# Designing a Nanobody Against a PIN Domain: Lecture Notes

The target is the PIN domain-containing protein from *Collinsella*.

Target sequence: MYRLLLDTNVLLDFMVPERPESNAAVEVIRRCANGTDTGCVCAGSLKDAYYVACKYLGEQAARDFVRAFLDALNVIALDEATCRIAASSDEPDFEDAIIRATAENMRANLILTRDERAYERSAVRAITPQRFVDLFC

Starting nanobody, numbered sequentially like the target: EVQLVESGGGLVQTGGSLRLSCTASGSINSFFLIGWYRQVPGTQYELVAGIIGRVRTIYEDSVKGRFTISRDNAKNTLYLQMNSLKPEDTGMYYCAGEAKGSELDSWGQGTQVTVSS

Predicted structure:
């Protein structure tokens, strides 16, 4: 049982079968849905995934994917305190700073991301979905 | 408890086709994952094809392009269209689902698929 924070790309990998990490993202989200792990996502990440999914899949499919994510994952609200932490962070990218702050605030065991280097400054370790599946599934 | 009942298995020659059906006693959309499993010799079950989150299909690599999963929500029925069958596809096929918040699956009794040379 792991407490996981999924970044936006993990959601996109779940949505798009052709993406290289798609199968790993599916296994991660399956484990979150069945209670094997506790999966979390920032509300901003849902919004971003919806936006991208509308462009590629159409609004109805994007909405259906959001419903699937709400069934499987806990959504973490973005509040002012988190934004202030992120704005004062040494992270170059503000979205990454939000993810890092959220992961640390919720005491996640892992951040799941395709870009482990984006979170190398985080107190919470980042690994790829495929590495998570290989190590723990 | 949603019950699942498989049908459509049988004996078919290599290159042939079969269509499996799985009828649920309730809504198949109550499962976060519902799909078809086959038993690997020994004790291991493998997901052959599934629908996850009501929106995404998934397939084992060995069946991609040959098998198609589909559903009819009005009939609470899940289908597996199996084309270009090979002897390696021989096995017991189970319809199974995972509900939100549970590792416990609902399983059917299975339907036998036998592919002869």
């Amino acid at each position: 049982m792991y407490r996981l924070l999924l970044d936006t790309n993990v959601l996109l990998d779940f949505m798009v079968p052709e993406r290289p990490e798609s199968n790993a993202a599916v296994e991660v989200i399956r484990r979150c849905a069945n209670g094997t792990d506790t999966g979390c996502v920032c509300a901003g990440s849902l919004k971003d995934a919806y936006y991208v999914a509308c462009k590629y899949l159409g609004e109805q499919a994007a909405r259906d994917f959001v419903r699937a994510f709400l069934d499987a994952l806990n959504v973490i609200a973005l509040d002012e305190a988190t934004c202030r932490i992120a704005a004062s962070s040494d992270e170059p990218d503000f979205e990454d700073a939000i993810i890092r702050a959220t992961a640390e605030n919720m005491r996640a065991n892992l951040i799941l991301t395709r870009d482990e280097r984006a979170y190398e400054r985080s107190a919470v370790r980042a690994i790829t979905p495929q590495r998570f599946v290989d190590l723990f599934c | 408890e949603v019950q699942l009942v498989e049908s459509g298995g049988g004996l078919v020659q290599t290159g042939g086709s079969l269509r499996l059906s799985c009828t649920a006693s309730g809504s198949i959309n109550s499962f976060f994952l519902i799909g078809w499993y086959r038993q690997v010799p020994g004790t291991q079950y493998e997901l052959v094809a599934g629908i996850i989150g009501r929106v995404r299909t998934i397939y084992e690599d060995s069946v991609k392009g040959r098998f198609t999963i589909s559903r009819d929500n009005a009939k609470n029925t899940l289908y597996l269209q199996m084309n270009s069958l090979k002897p390696e596809d021989t096995g017991m096929y189970y319809c199974a689902g995972e509900a939100k918040g549970s590792e416990l699956d609902s399983w059917g009794q299975g339907t036998q698929v036998t592919v002869s040379s």

All structures and binding effects described here are computed estimates from models, and none has been tested by experiment.

## Round 1: Arg54Pro/Arg56Phe/Glu98Ile

Predicted affinity class for Arg54Pro/Arg56Phe/Glu98Ile, compared with the parent sequence (here, the starting nanobody): strongly compromised. In the parent, Arg54 and Arg56 sat in CDR2. Arg54 formed a salt bridge with target Asp71, while Arg56 hydrogen-bonded to Ser22 and the Phe14 backbone and packed on Pro17 and Phe65. Glu98, in CDR3, paired with Arg30 and hydrogen-bonded to Asn34. The variant could not be placed reliably, so its new contacts are unknown. One likely problem is that Phe56 and Ile98 cannot replace the lost charges. The parent was kept.

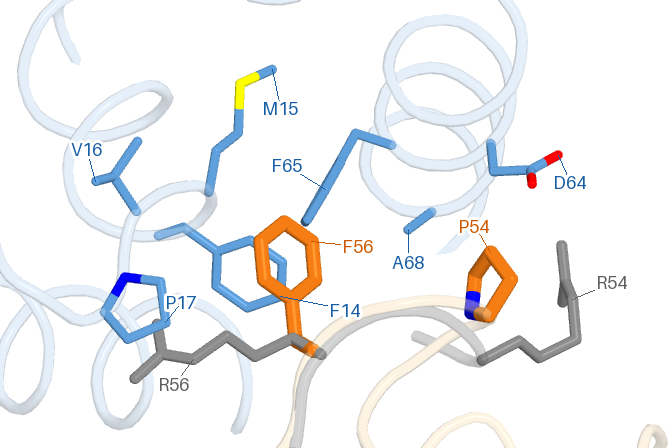
Close-up of Arg56Phe and Arg54Pro laid onto the earlier pose, with the old side chains in gray, the new ones in orange and target residues including Phe14, Pro17, Asp64 and Phe65 in blue. Dashes in these pictures mark polar contacts in a single prediction; the text goes by what most predictions agree on, which may be fewer bonds.

## Round 2: Glu98Lys/Ala99Lys/Glu103Asp

Against the parent sequence, Glu98Lys/Ala99Lys/Glu103Asp was predicted to leave the nanobody a much poorer binder. All three mutations fell in CDR3. Glu98 had bridged to Arg30, Ala99 had only grazed Ala33 and Asn34, and Glu103 had packed on Asn34 and hydrogen-bonded to Thr36. The model gave no trustworthy arrangement for the replacements. Lys98 probably put a positive charge near the target's own positive Arg30. The parent was unchanged.

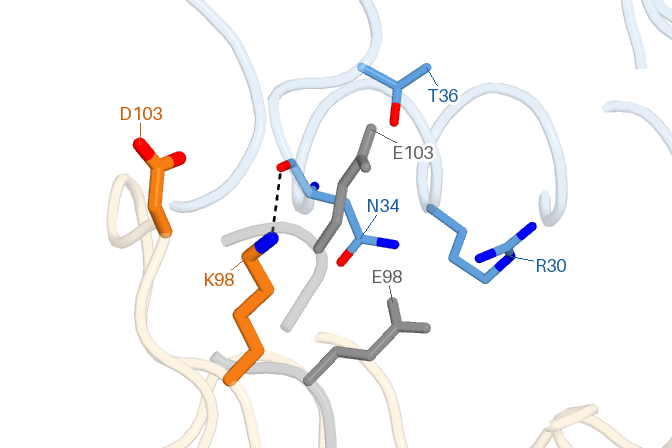
Close-up of Glu98Lys and Glu103Asp with target residues Arg30, Asn34 and Thr36.

## Round 3: Ile52Phe/Ser102Asn/Glu103Pro

Modeling suggested that, upon Ile52Phe/Ser102Asn/Glu103Pro, the nanobody lost a great deal of affinity for the target. Yet much of the interface survived. Phe52 in CDR2 still packed on Phe14, Val26 and Arg30, and Asn102 in CDR3 kept its backbone-to-backbone hydrogen bond with Asn34. Pro103 still packed on Asn34 but lost the hydrogen bond to Thr36, and unmutated Phe32 no longer packed on Asp71. These modest losses do not clearly explain so large a drop. The parent stayed in place.

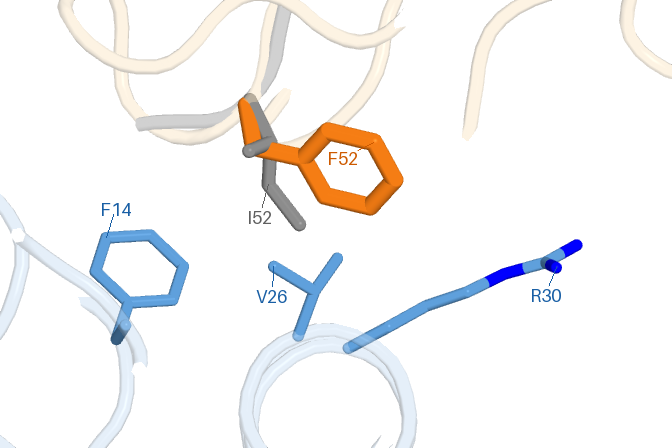
Close-up of Ile52Phe with target residues Phe14, Val26 and Arg30.

## Round 4: Phe32Tyr/Leu33Asp/Ser102Asp

Predicted affinity class for Phe32Tyr/Leu33Asp/Ser102Asp: strongly compromised. In CDR1, Phe32 had packed on Ile29, Ala33, Ala68, Asp71 and Ala72, and Leu33 on Arg30. Ser102 had contributed its backbone hydrogen bond to Asn34. No dependable pose emerged for the variant. Asp33 may have cost nonpolar contact, although its charge is opposite to that of nearby Arg30, so the cause remains uncertain. None of the three mutations was carried forward.

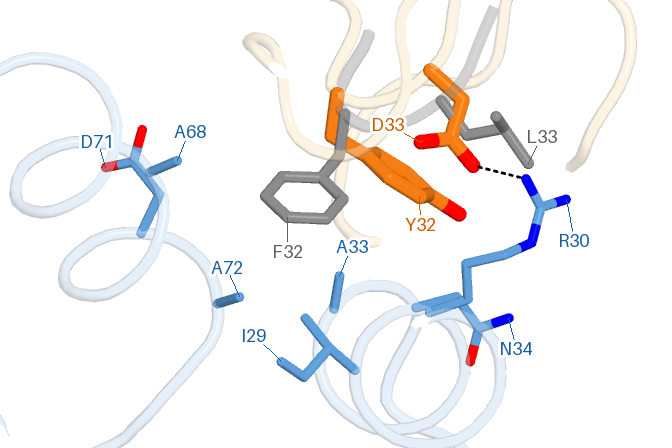
Close-up of Phe32Tyr and Leu33Asp with target residues Ile29, Arg30, Ala33, Ala68, Asp71 and Ala72.

## Round 5: Phe32His/Ile52Thr/Arg56Asn/Lys100Pro

Against the parent sequence, Phe32His/Ile52Thr/Arg56Asn/Lys100Pro was predicted to leave the nanobody a far poorer binder. The mutations touched all three loops: Phe32 on its largely nonpolar patch, Ile52 against Phe14, Val26 and Arg30, Arg56 with its hydrogen bonds, and Lys100 against Asp71. The resulting pose was too uncertain to read. A plausible reason is that His32 and Thr52 offered less nonpolar surface. The parent remained the reference.

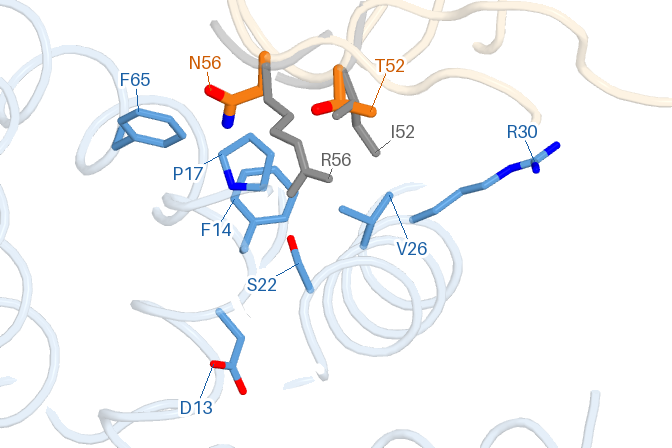
Close-up of Arg56Asn and Ile52Thr laid onto the earlier pose, with target residues including Phe14, Pro17, Ser22, Val26 and Arg30.

## Round 6: Phe32Val/Ile52Val/Arg54His

Modeling suggested that, upon Phe32Val/Ile52Val/Arg54His, the nanobody lost affinity for the target. Val32 packed on Arg30, Ala33 and Asn34 but gave up Ile29, Ala68, Asp71 and Ala72. Val52 kept Phe14 and Val26 but not Arg30, and His54 only grazed Asp71. In CDR3, the backbone bond from Gly101 shifted from Ala33 to Asn34, while that of Ser102 disappeared. The smaller valines probably covered less of the target. The parent was retained.

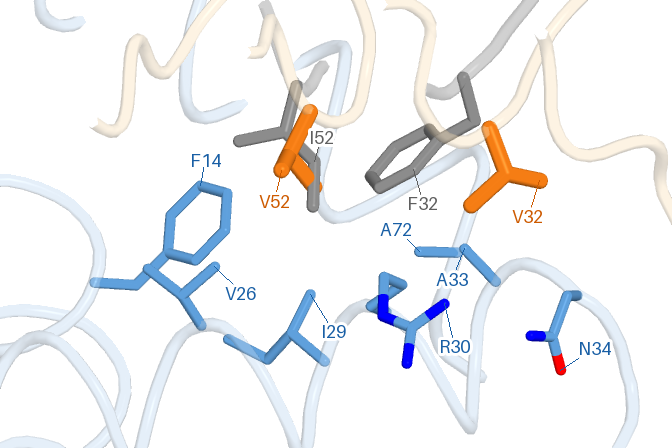
Close-up of Phe32Val and Ile52Val with target residues Phe14, Val26, Ile29, Arg30, Ala33 and Ala72.

## Round 7: Phe32Trp/Leu33Met/Ile52Tyr

Predicted affinity class for Phe32Trp/Leu33Met/Ile52Tyr: improved. Trp32 packed on Phe14 and Arg30 as well as Ile29, Ala33, Asp71 and Ala72, and its side chain hydrogen-bonded to the backbone of Ala68. Met33 touched Arg30 only lightly, and Tyr52 kept the three contacts of Ile52. Elsewhere, Arg56 gained packing on Val26 and Glu98 on Asn34. The larger aromatic surface of Trp32 may have helped, though the mutations were not separated. All three were carried into the new parent.

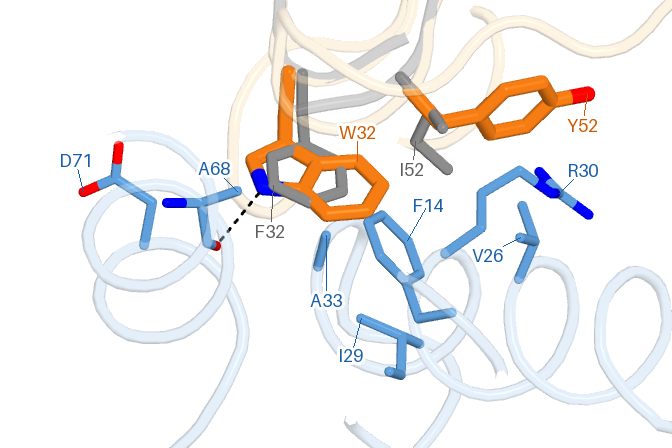
Close-up of Phe32Trp and Ile52Tyr with target residues Phe14, Val26, Arg30, Ala33, Ala68 and Asp71.

## Round 8: Trp32Ile/Arg56Phe/Ile58Phe/Ser102Asn

Against the parent sequence, Trp32Ile/Arg56Phe/Ile58Phe/Ser102Asn was predicted to leave the nanobody a much poorer binder. Trp32 had spanned a broad patch, Arg56 had hydrogen-bonded to Ser22, Asn23 and the Phe14 backbone, and Ile58 in CDR2 had packed on Val26. Ser102 had held Asn34 through its backbone. The variant's contacts could not be assigned with confidence. Phe56 probably could not replace arginine's hydrogen bonds. The parent went forward unchanged.

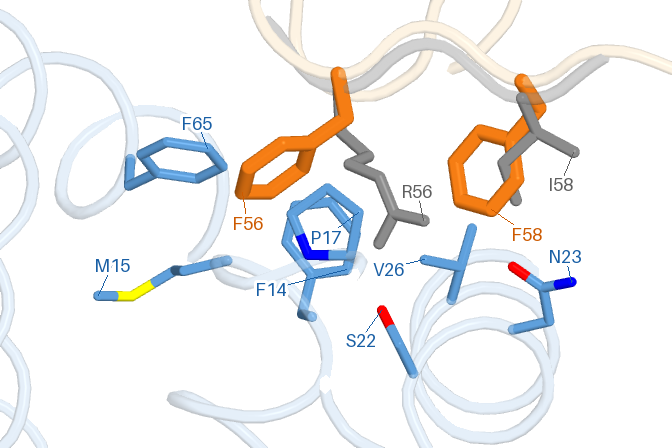
Close-up of Arg56Phe and Ile58Phe laid onto the earlier pose, with target residues including Phe14, Pro17, Ser22, Asn23 and Val26.

## Round 9: Arg54Gly/Lys100Arg/Glu103Pro

Modeling suggested that, upon Arg54Gly/Lys100Arg/Glu103Pro, the nanobody gained affinity for the target. Gly54 made no lasting contact, so the Arg54 salt bridge to Asp71 was gone. Arg100, however, packed on Asp71 and formed a salt bridge with it, where Lys100 had only skimmed Ala33 and Asp71. Pro103 touched Asn34 and Thr36 lightly. Arg100 may have taken over the charge pairing that Arg54 gave up. All three mutations joined the parent.

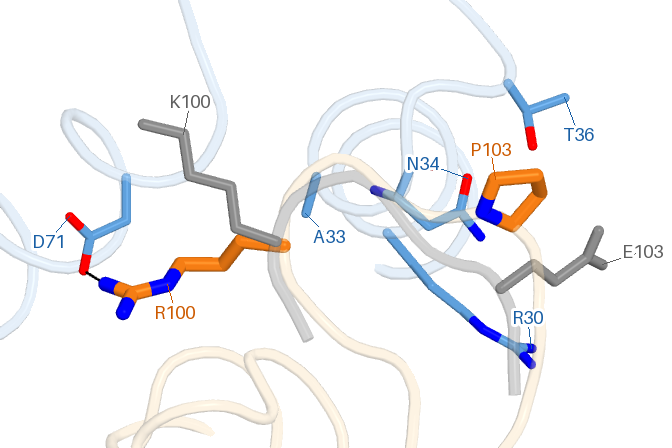
Close-up of Lys100Arg and Glu103Pro with target residues Arg30, Ala33, Asn34, Thr36 and Asp71.

## Round 10: Trp32Phe/Ile58Phe/Gly101Thr/Pro103His

Predicted affinity class for Trp32Phe/Ile58Phe/Gly101Thr/Pro103His: strongly compromised. Phe32 kept Ile29, Ala33 and Ala72 but lost Phe14, Arg30, Asp71 and the hydrogen bond to Ala68. Phe58 traded packing on Val26 for a faint touch on Asn23, and Thr101 lost the backbone hydrogen bond to Ala33. Only His103 gained, packing on Asn34 and Thr36. The smaller aromatic at position 32 probably contributed to the loss. The parent held its place.

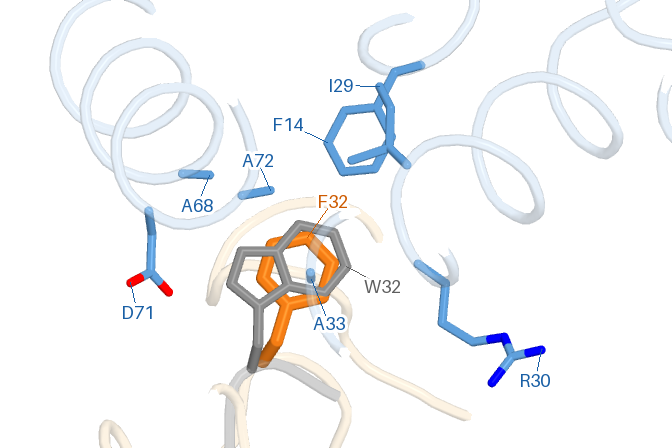
Close-up of Trp32Phe with target residues Phe14, Ile29, Arg30, Ala33, Ala68, Asp71 and Ala72.

## Round 11: Tyr52Thr/Val55Ile/Arg56Thr

Against the parent sequence, Tyr52Thr/Val55Ile/Arg56Thr was predicted to leave the nanobody a far poorer binder. These CDR2 residues had covered neighboring parts of the target: Tyr52 on Phe14, Val26 and Arg30, Val55 on Asp64 and Phe65, and Arg56 on Phe14, Pro17, Val26 and Ser22. The modeled interface was unresolved. Threonine is much smaller than tyrosine or arginine, so contact was probably lost at two positions. The mutations were dropped.

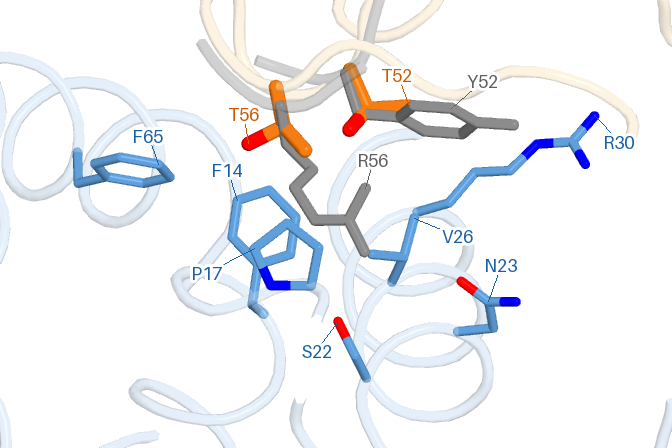
Close-up of Arg56Thr and Tyr52Thr laid onto the earlier pose, with target residues including Phe14, Pro17, Ser22, Val26 and Arg30.

## Round 12: Val55Leu/Ile58Met/Ser102Thr

Modeling suggested that, upon Val55Leu/Ile58Met/Ser102Thr, the nanobody roughly retained its affinity for the target. Leu55 still packed on Asp64 and Phe65, Met58 packed on Asn23 as well as Val26, and Thr102 kept the backbone bond to Asn34. Arg100 also gained a hydrogen bond to the backbone of Asp71, and Pro103 packed on Asn34. Swapping one nonpolar side chain for another at 55 and 58 probably changed little. With no predicted gain, the parent was kept.

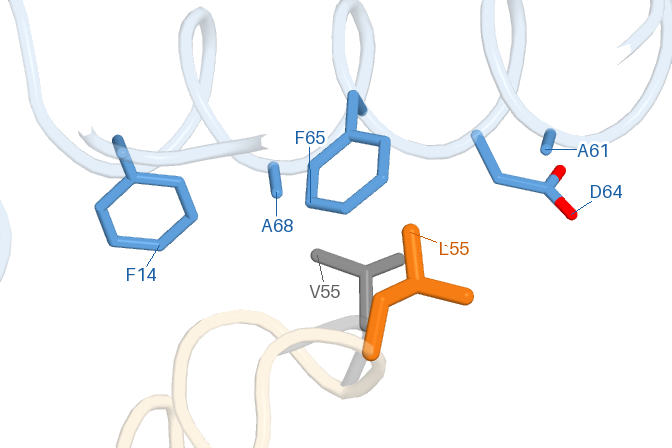
Close-up of Val55Leu with target residues Phe14, Ala61, Asp64, Phe65 and Ala68.

## Round 13: Val55Tyr/Arg56Glu/Gly101Phe

Predicted affinity class for Val55Tyr/Arg56Glu/Gly101Phe: strongly compromised. Val55 had packed on Asp64 and Phe65, Arg56 had anchored CDR2 near Phe14 and Ser22, and Gly101 had bonded through its backbone to Ala33. No clear picture of the new contacts was available. Glu56 reversed the charge of a well-connected arginine, a likely source of trouble. The parent was untouched.

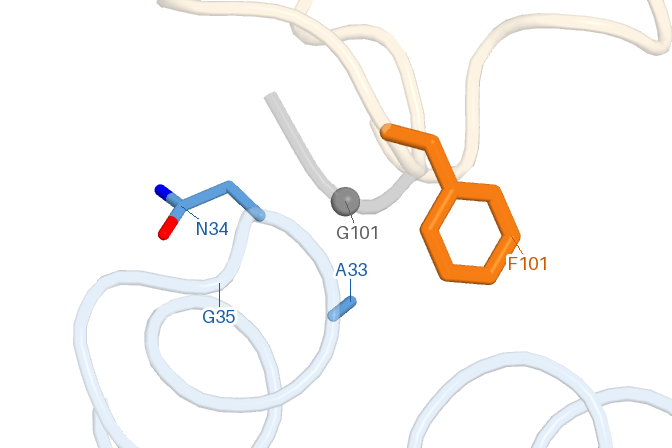
Close-up of Gly101Phe laid onto the earlier pose, with target residues Ala33, Asn34 and Gly35.

## Round 14: Val55Arg/Glu98Trp/Arg100Lys

Against the parent sequence, Val55Arg/Glu98Trp/Arg100Lys was predicted to leave the nanobody a much poorer binder. Glu98 had paired with Arg30 and contacted Asn34, Arg100 had bridged to Asp71, and Val55 had packed on Asp64 and Phe65. How the variant would sit was unclear. Trp98 has no negative charge to pair with Arg30, which may partly explain the loss. The parent carried on.

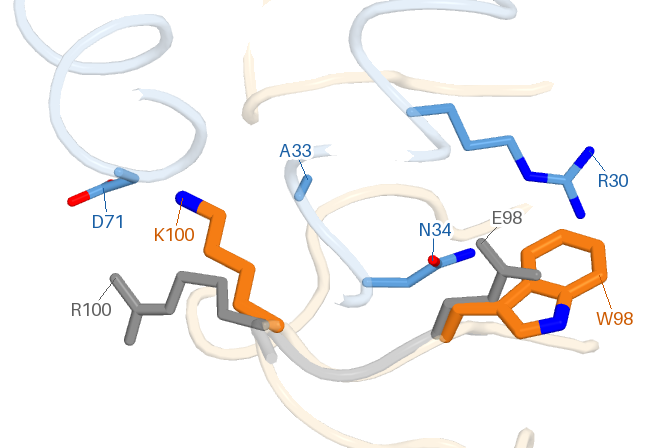
Close-up of Glu98Trp and Arg100Lys laid onto the earlier pose, with target residues Arg30, Ala33, Asn34 and Asp71.

## Round 15: Trp32Ser/Ile58Val/Ala99Asn

Modeling suggested that, upon Trp32Ser/Ile58Val/Ala99Asn, the nanobody lost a great deal of affinity for the target. Trp32 had been its broadest contact, Ile58 had packed on Val26, and Ala99 had brushed Ala33 and Asn34. The new interface could not be modeled reliably. Ser32 is small and polar, so it probably left much of the Trp32 patch uncovered. The parent was not replaced.

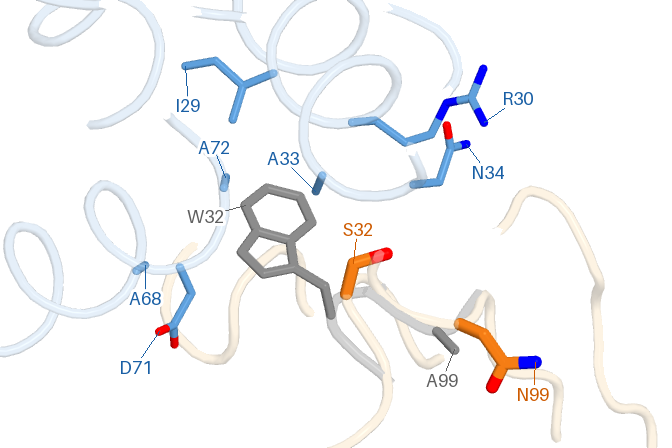
Close-up of Trp32Ser and Ala99Asn with target residues including Ile29, Arg30, Ala33, Ala68, Asp71 and Ala72.

## Round 16: Asn29Ser/Thr57Leu/Ser102Asn/Asp105Ala

Predicted affinity class for Asn29Ser/Thr57Leu/Ser102Asn/Asp105Ala: improved. Positions 29 in CDR1, 57 in CDR2 and 105 in CDR3 made no steady target contact before or after mutation. Asn102 kept the backbone bond to Asn34. Nearby, Glu98 gained packing on Arg30 and Pro103 on Asn34. The direct contacts of the mutated residues do not explain the gain, and no single mutation can be credited. All four entered the new parent.

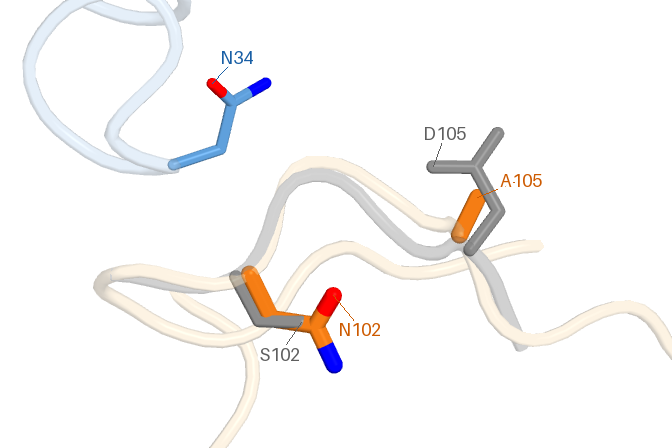
Close-up of Ser102Asn and Asp105Ala with target residue Asn34.

## Round 17: Trp32Phe/Tyr52Phe/Ile58Val/Leu104Pro

Against the parent sequence, Trp32Phe/Tyr52Phe/Ile58Val/Leu104Pro was predicted to leave the nanobody a poorer binder. Phe32 packed on Phe14, Ile29, Ala33, Ala68 and Ala72, but lost Arg30, Asp71 and the hydrogen bond to the Ala68 backbone. Phe52 kept all three contacts of Tyr52, Val58 barely reached Val26, and position 104 in CDR3 made no steady contact either way. Phenylalanine's side chain cannot hydrogen-bond, a likely handicap at position 32. The parent was kept.

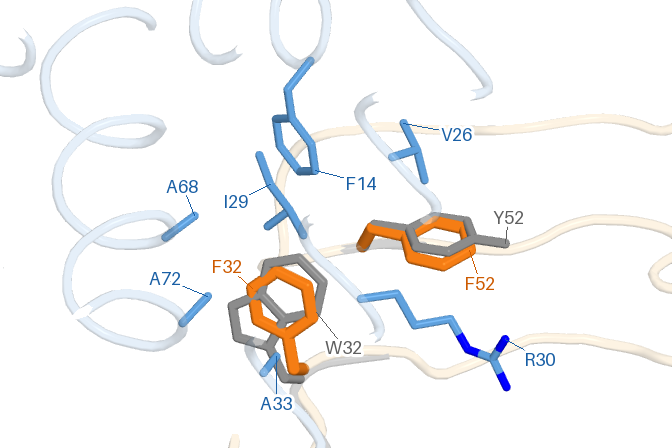
Close-up of Trp32Phe and Tyr52Phe with target residues including Phe14, Val26, Arg30, Ala33 and Ala68.

## Round 18: Tyr52Arg/Gly53Thr/Gly101Ser

Modeling suggested that, upon Tyr52Arg/Gly53Thr/Gly101Ser, the nanobody lost a great deal of affinity for the target. Tyr52 had packed on Phe14, Val26 and Arg30, Gly53 had grazed Ala68, and Gly101 had bonded through its backbone to Ala33. The variant's pose was not reliable enough to interpret. Arg52 probably brought a positive charge close to target Arg30. The mutations were not adopted.

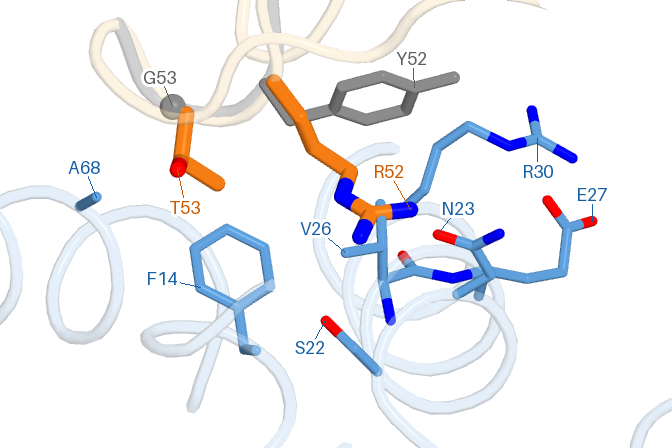
Close-up of Tyr52Arg and Gly53Thr laid onto the earlier pose, with target residues including Phe14, Val26, Arg30 and Ala68.

## The final design

The overall best was the parent formed in round 16, which combined the mutations adopted in rounds 7, 9 and 16. It was predicted to bind far better than the starting nanobody.

Final nanobody sequence: EVQLVESGGGLVQTGGSLRLSCTASGSISSFWMIGWYRQVPGTQYELVAGIYGGVRLIYEDSVKGRFTISRDNAKNTLYLQMNSLKPEDTGMYYCAGEARGNPLASWGQGTQVTVSS

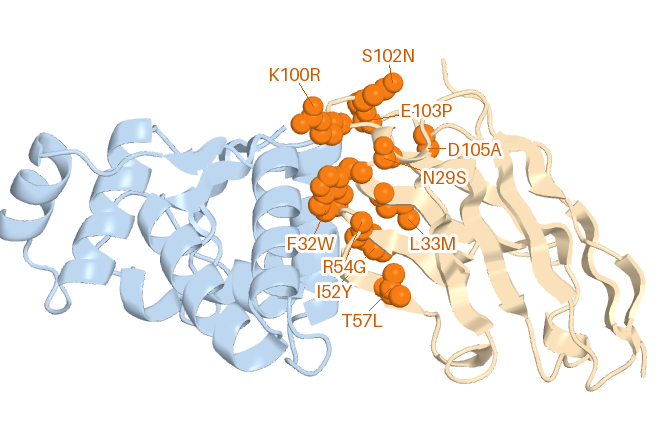
The whole final complex, with the target in pale blue, the nanobody in pale orange and the side chains that differ from the start as orange spheres.

## What this target wants from a binder

The predictions favor a broad aromatic at position 32, facing the target's Phe14, Ile29, Ala33 and Ala72. Tryptophan also hydrogen-bonds to the Ala68 backbone, and every replacement tried there belonged to a losing combination. Position 52 favors tyrosine against Phe14, Val26 and Arg30. Phenylalanine kept those contacts but appeared only in losing sets, so its own effect is unclear.

Charge placement matters too. Arg56 suits the hydrogen-bonding site around Phe14 and Ser22, and every set that replaced it was predicted to be far worse. Glu98 complements Arg30, and Arg100 complements Asp71. With Arg100 present, glycine was acceptable at position 54.

Positions 55 and 58 favor modest nonpolar side chains: valine or leucine at 55, isoleucine or methionine at 58. Gly101 is best left alone, since all sets that changed it fared far worse. Position 102 works through its backbone, and serine, threonine and asparagine all preserved that bond.

The predictions advise against small polar residues at 32 or 52, added positive charge near Arg30, and loss of the positive charge at 56. Because mutations were always tried in groups, these remain well-supported suspicions rather than isolated effects.